# Mutations in an antibody Fv against a bacterial DUF86 domain-containing protein

The target was a bacterial DUF86 domain-containing protein: MKTNEVYLRHILDAIQQIESYTSGIDREEFRSDRMRQDAVIRQIEVIGEASRQVSDDFQEEHNTIPWADIIGMRNRIAHDYTNVDLDIVWEVIHHDMPTLKDTVKRIFE

The starting Fv, numbered sequentially along each chain, was: VH: QVQLVQSGAEVKKPGASVKVSCKASGYTFTKYIIHWVRQAPGQGLEWMGYIISEYGIAKYNEKFRGKATMTSDTSASTAYMELSSLRSDDTAVYYCARKSKGKQGLAYWGQGTTVTVSS VL: DIVMTQSPSTLSASVGDRVTITCKASQDYGGSLAWYQQKPGKAPKLLISDASRLQSGVPSRFSGSGSGTEFTLTISSLQPDDFATYFCQQSFFNIDTFGQGTKLEIK

This is the structural model for those sequences.
């Protein structure tokens, strides 16, 4: 069984991948690029899966992190791969992921 | 007993600043986010933003970006919200609030701080 | 941005009535919704979290239901203490959005 630190590293790596995939593009470029959309959504799923594996005690200790929202995020932005709300995806990666990244990084310090 | 105790009412002139405090007790201050909510006279509740108490990381409703500055002092278990360049439409009651353990609702509220801006 | 719309804005009712207040979200973020009661000059009081979870100490005549974009608060038999303003609120990544409120008045 992997430690909580390993899962937190997975979360950070996935956020960094999302940043790489969306660097230098705007909302309209994102809306027109299905391969990029799929790559971002995959990383959102990785973040959710890694967060699910973080122990309940650790989640309680760090409850400033919105664990329920992170774990359930894929279902909240789409019911299946054909009904993705791209506006929600864009808002999450640009307005919510930076705060999550900073918070997780502070845990390692 | 979780408590959030806010600083007292303020009367200010337009152009001034005000700093509202929210002192937390009865829990580990660094484990919970402090939300700020305003209510203008006769109006509904409006979320202003939050501060992650442990790290001082703030998130603002865009309407209040540049107006509000949220900070925390972990050694004093106190969150602060400063409003700058006050206008008459900043007159409101300002609340701090915290979620309950393991739930999404804001279970704990400060008593509110009335800020009145009049010329 | 999410918008929460409550209806009705004002509701007149008598003691003993069953009342229902509705709240619609502009987007489905997964149904994490809270209900608050507020009396004049007081801070809001949390009644229900997570759409239907009754807060400790809240009378059982209060109930919440709904999912997706539509949510309801029901008071099964209105008591004098229940005349107040009610707010819904949805949270996503600790960003909180309140409805405009429903004022419940004595008929």

All structures and effects on binding were computed rather than measured, and may be mistaken.

## VH CDR-H2, VL CDR-L3 and neighbouring loops

The first mutant combined VH Y55F, VH K103S and VL S91T. VH Y55 lay against target T103 and R106, VH K103 had no lasting contact, and VL S91 grazed target D69. Predicted binding was essentially unchanged, and the starting design remained the parent sequence. VH F55 added contact with target I107 and a backbone hydrogen bond to target R106, but VH K101 stopped packing against target E60, possibly offsetting the gain.

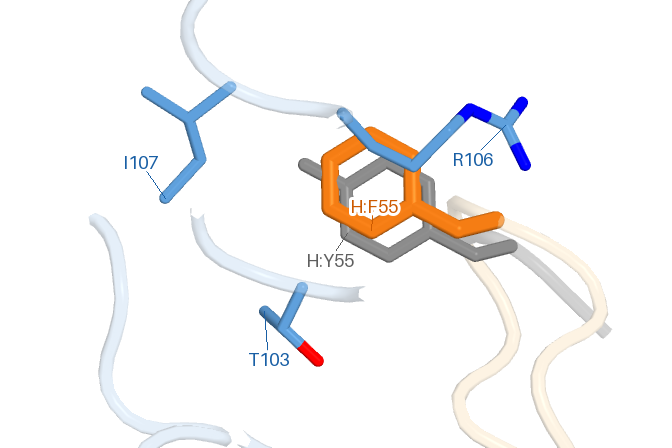
VH Y55F beside target T103, R106 and I107, with the old side chain gray, the new one orange and target residues blue. Only one of the repeated predictions is pictured each time, with dashes for its possible hydrogen bonds; the description keeps to bonds found in a majority of the models.

VH Y32D, VH I57V and VL N94D came next. VH Y32 rested on target N63 and VH I57 on target D102, while VL N94 skimmed target T64, P66 and D69. The mutations were predicted to diminish binding sharply. No reliable complex was modelled, but the added carboxylates may have been repelled by this acidic surface.

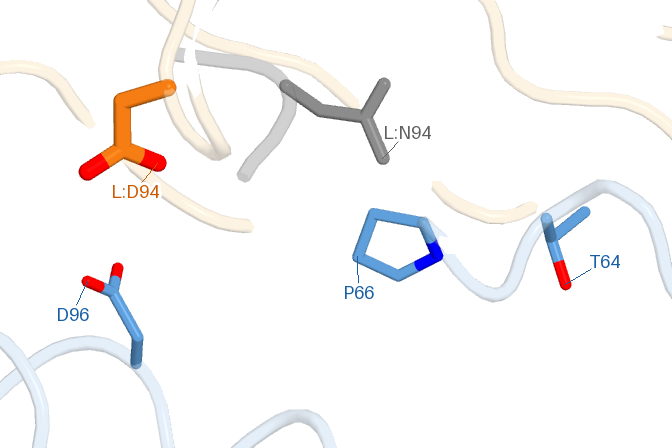
VL N94D, superimposed on the parent pose, near target T64, P66 and D96.

VH K31T was paired with VL F93H. VH K31 made a backbone hydrogen bond to target N63; VL F93 made one to target D69 and nestled among target P66, D69, I70, M73 and D96. Predicted binding was greatly diminished, and the Fv could not be placed with confidence. A smaller, more polar ring may have suited this partly hydrophobic patch poorly, although neither mutation was tested alone.

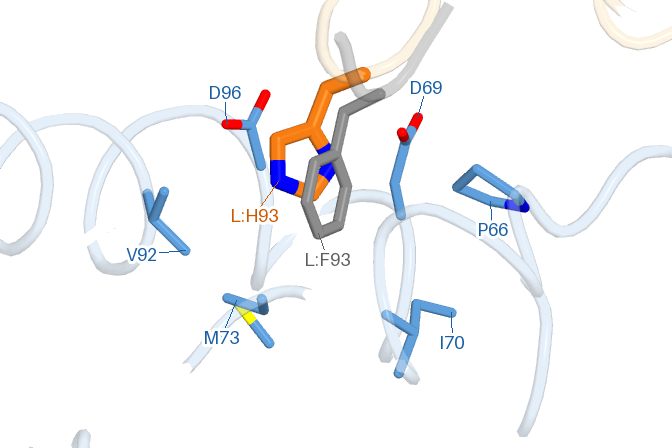
VL F93H, overlaid on the parent pose, with target P66, D69, I70, M73, V92 and D96.

VH Y55F was then combined with VL Y29R, replacing the tyrosine on target T103 and R106 and the one on target I88. This pair was predicted to boost binding and entered the parent sequence. VH F55 again gained target I107 and the backbone hydrogen bond to target R106, while VL R29 stayed on target I88. VL N94 formed a hydrogen bond to the backbone of target T64, and VL F93 lost target M73. Removing the hydroxyl may have let the VH ring settle against the helix, and arginine may have complemented the target's negative charge.

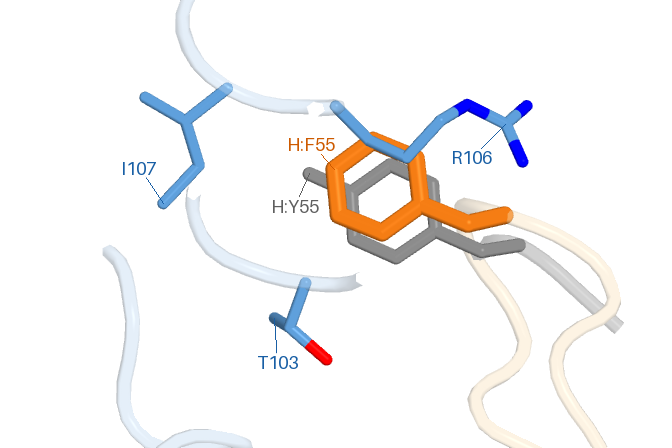
VH Y55F against target T103, R106 and I107.

## VH loops near target E60 and T64

VH I33A shortened a side chain resting on target T64, while VL R53K altered one with no stable contact. Together they were predicted to diminish binding. VH A33 hardly reached target T64 and VL K53 remained uninvolved, making lost packing the likelier cause.

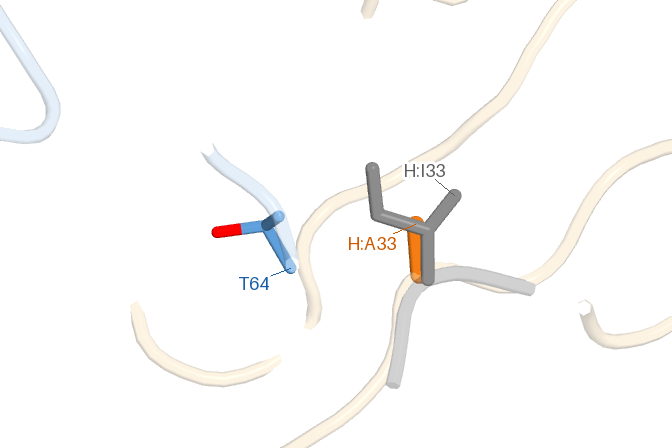
VH I33A beside target T64.

VH S53P and VH G102K replaced residues that did not consistently meet the target. A boost in binding was predicted, and both were carried forward. VH P53 still made no lasting contact, and VH K102 only brushed target E60, so direct contacts explained little. Proline may have stiffened CDR-H2, or lysine may have added long-range attraction to the acidic target.

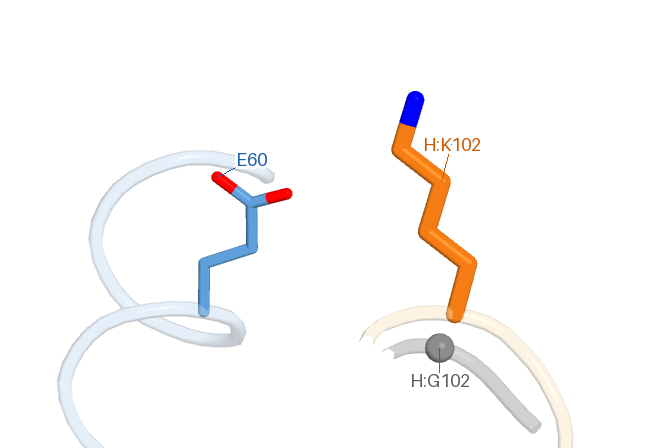
VH G102K near target E60.

## The aromatic contacts of VL and VH

The next mutant carried VL G31Y and VL F93W. VL G31 lightly touched target D69, and VL F93 now lay against target P66, D69, I70, V92 and D96. The larger residues were predicted to diminish binding. VL W93 kept those contacts and the backbone hydrogen bond while also reaching target M73, M97 and L100; VL Y31 found no stable partner. The broader contact did not explain the outcome, which might have reflected strain from the indole or from losing a flexible glycine.

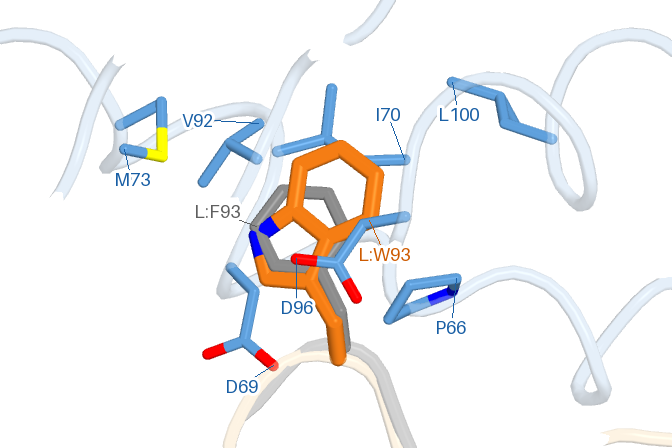
VL F93W among target P66, D69, I70, M73, V92, D96 and L100.

VH Y32S, VL G30F and VL F92H were introduced together. VH Y32 had rested on target N63, VL G30 had grazed target R76, and VL F92 had covered target V92. Binding was predicted to diminish markedly. VL F30 engaged target M73, R76, V84 and I88, but VH S32 and VL H92 made only glancing contacts. Packing against target I107 and D102 disappeared, as did the VL N94 hydrogen bond. The new ring apparently could not make up for these losses and may itself have shifted the Fv.

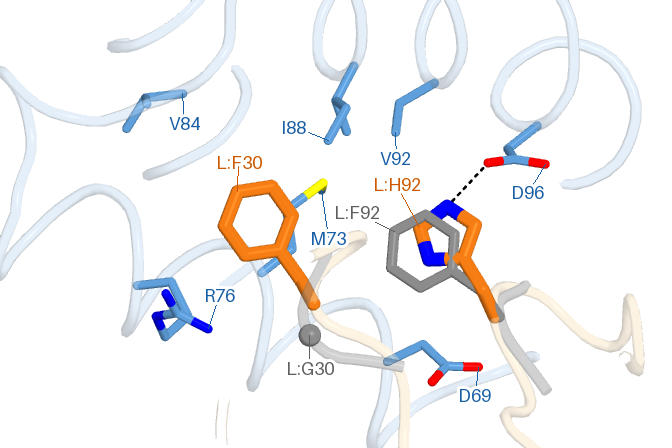
VL G30F and VL F92H with target D69, M73, R76, V84, I88, V92 and D96.

Another mutant joined VH Y32S to VH F55Y, changing the ring on target N63 and the one on target T103, R106 and I107. It was predicted to diminish binding. VH S32 only skimmed target N63 and T64, and VH Y55 lost target I107 and the backbone hydrogen bond. VH I57 also left target D102, and the salt bridge from VH K101 to target E60 broke, suggesting a general loosening of VH.

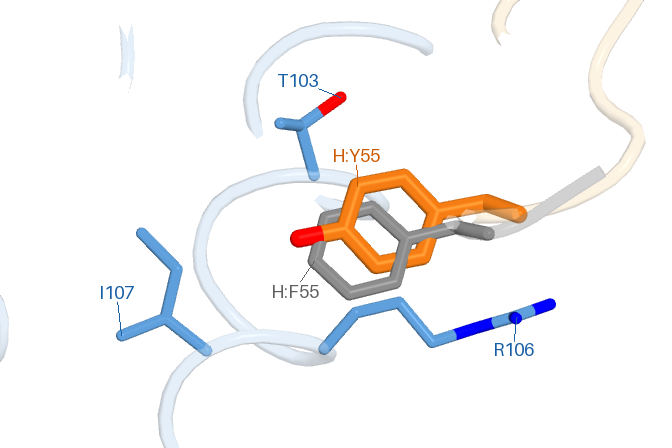
VH F55Y beside target T103, R106 and I107.

VH K31Q and VL F93K replaced a lysine now salt-bridged to target E61 and the ring amid target P66, D69, I70, V92 and D96. The prediction was for severely diminished binding, with no dependable model of the complex. Despite the nearby aspartates, burying lysine beside hydrophobic residues was probably costly, and neutral glutamine could not preserve the salt bridge.

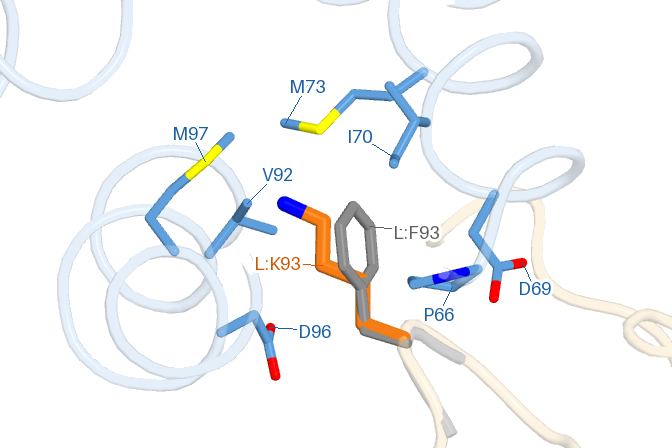
VL F93K, placed on the parent pose, with target P66, D69, I70, M73, V92, D96 and M97.

## VH side chains around target T64

VH I33E and VH S100E put glutamate at a position touching target T64 and at one without regular contact. These mutations were predicted to diminish binding strongly. VH E33 still met target T64 and VH E100 remained unengaged, but VH Y32 lost target N63 and VH K101 lost its salt bridge to target E60. Added negative charge near the target's acidic residues plausibly disturbed this region.

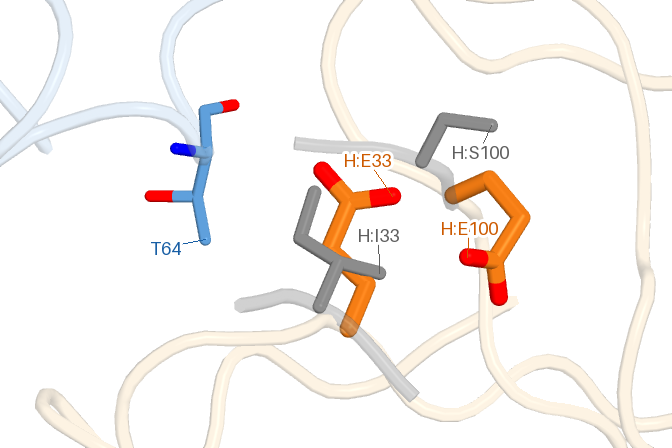
VH I33E and VH S100E near target T64.

VH I33W was tested with VH Y50L, at positions that had respectively leaned on target T64 and brushed target T99. Predicted binding diminished steeply, and the pose was too uncertain to assign contacts. Tryptophan may have been too bulky here, or removing the tyrosine may have deprived neighbouring loops of support.

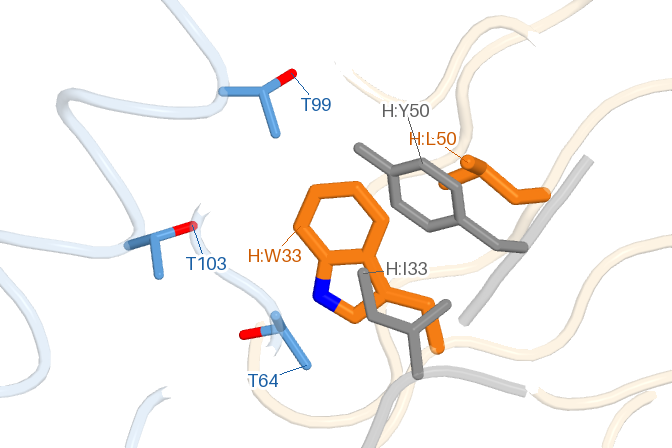
VH I33W and VH Y50L with target T64, T99 and T103.

The following mutant contained VH I52L, VL D28V and VL F92Q. VH I52 contacted target T64, VL D28 formed a salt bridge and a backbone hydrogen bond with target R76, and VL F92 lay on target V92. This combination was predicted to diminish binding greatly. VH L52 kept its partner, but VL V28 disengaged and VL Q92 met target D69 instead. Although VH K102 settled against target E60, VH F55 lost target I107 and its hydrogen bond, and VH I57 lost target D102. Removing the VL charge pair and aromatic ring offered a likely explanation.

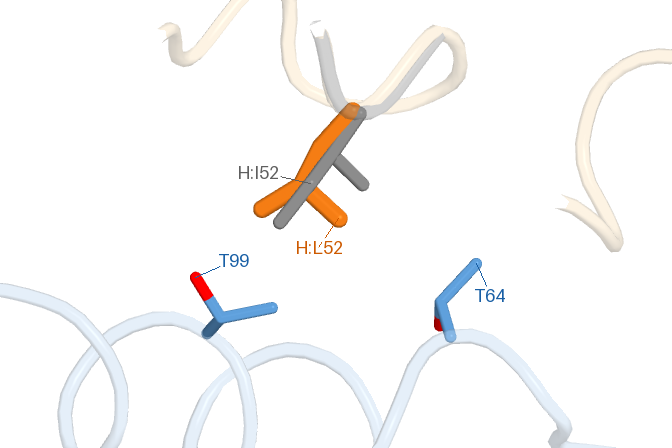
VH I52L near target T64 and T99, with the parent Fv superimposed on the mutant pose.

VH I33L, VH S100G and VL I95V followed. VH I33 sat on target T64, VH S100 had no persistent partner, and VL I95 grazed target D96. The mutations were predicted to boost binding, and this mutant became the parent sequence. Contacts at the mutated positions stayed the same, but VH K103 now lay against target A68. Leucine may have fitted better, or glycine may have let CDR-H3 adjust; the individual contributions were unresolved.

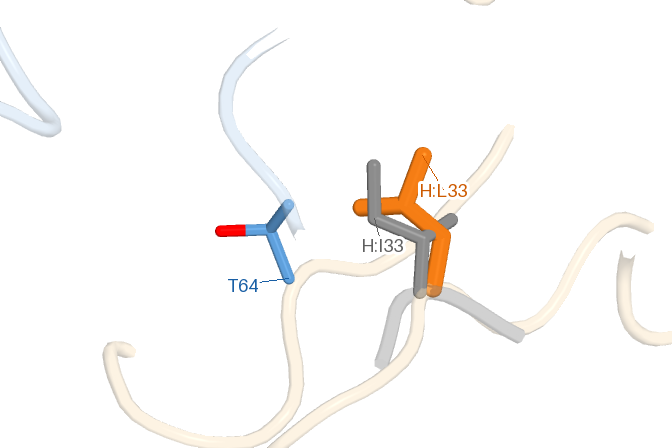
VH I33L against target T64.

## Contacts with target N63 and the helices

VH Y32F, VH E54Q and VH K101R altered the ring on target N63 and two residues then lacking stable contacts. No appreciable change in binding was predicted, and the parent sequence was retained. VH F32 stayed on target N63, VH Q54 remained free, and VH R101 formed a salt bridge with target E60. The hydroxyl appeared dispensable, and the salt bridge may have only repaid its desolvation cost.

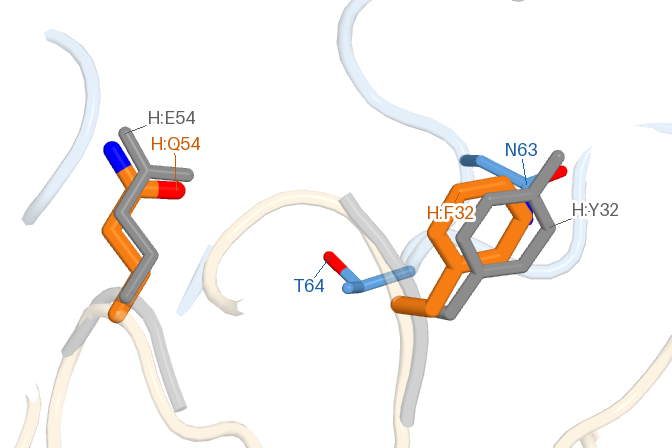
VH Y32F and VH E54Q near target N63 and T64.

VH F55Y and VL R29Y restored the starting tyrosines, where VH F55 had met target T103, R106 and I107 and VL R29 had met target I88. The reversion was predicted to diminish binding. VH Y55 kept its backbone hydrogen bond but lost target I107, while VL Y29 kept target I88. Backbone hydrogen bonds appeared from VL Y29 to target R76 and from VH K31 to target N63, but VH Y32 lost its packing and VL F93 exchanged target V92 for M73. Poorer packing or reduced positive charge may have outweighed the new bonds.

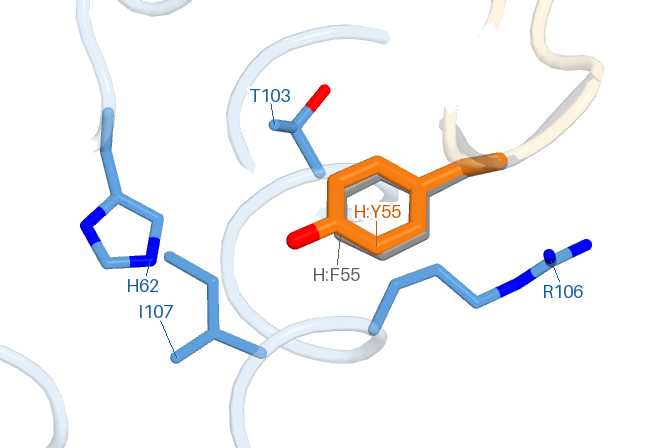
VH F55Y with target H62, T103, R106 and I107.

VH Y32F and VH K101R were also tested as a pair, again replacing the tyrosine on target N63 and an unengaged lysine. Predicted binding stayed about level, and neither was kept. VH F32 preserved the contact and VH R101 again bridged to target E60. The matching outcome suggested that VH E54Q had mattered little.

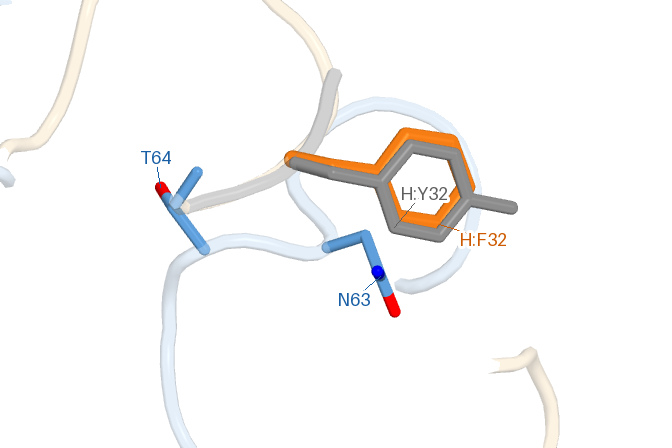
VH Y32F beside target N63 and T64.

## The interface as a whole

The best design carried VH I33L, S53P, Y55F, S100G and G102K with VL Y29R and I95V, which together were predicted to boost binding greatly over the start and gave a confidently modelled interface.

Its sequence was: VH: QVQLVQSGAEVKKPGASVKVSCKASGYTFTKYLIHWVRQAPGQGLEWMGYIIPEFGIAKYNEKFRGKATMTSDTSASTAYMELSSLRSDDTAVYYCARKGKKKQGLAYWGQGTTVTVSS VL: DIVMTQSPSTLSASVGDRVTITCKASQDRGGSLAWYQQKPGKAPKLLISDASRLQSGVPSRFSGSGSGTEFTLTISSLQPDDFATYFCQQSFFNVDTFGQGTKLEIK

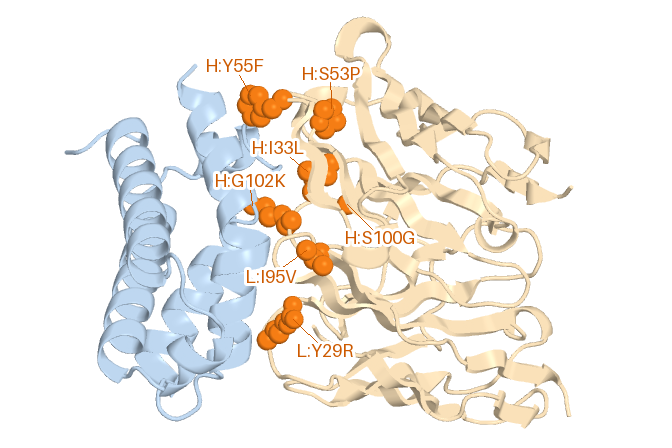
The final complex, with the target pale blue, the Fv pale orange and side chains differing from the start as orange spheres.

The predictions favored phenylalanine at VL 93, amid target P66, D69, I70, V92 and D96; at VL 92, against target D69 and V92; and at VH 55, along the helix bearing target T103, R106 and I107. They also favored medium aliphatic side chains at VH 33 and VH 52 against target T64, and tyrosine or phenylalanine at VH 32 against target N63. Supporting contacts joined VH K31 to target E61, VH I57 to target D102, VH K59 to the backbone of target H95, VH K103 to target A68 and VL R29 to target I88.

Added positive charge accompanied some predicted gains, but an extra salt bridge or broader contact did not ensure one. The predictions disfavored mutants with added acidic residues, polar replacements at VL 92 or VL 93, tryptophan at VL 93, small polar residues at VH 32, or tiny, acidic or bulky residues at VH 33. Because mutations were tested in groups, these preferences for individual positions remained inferences.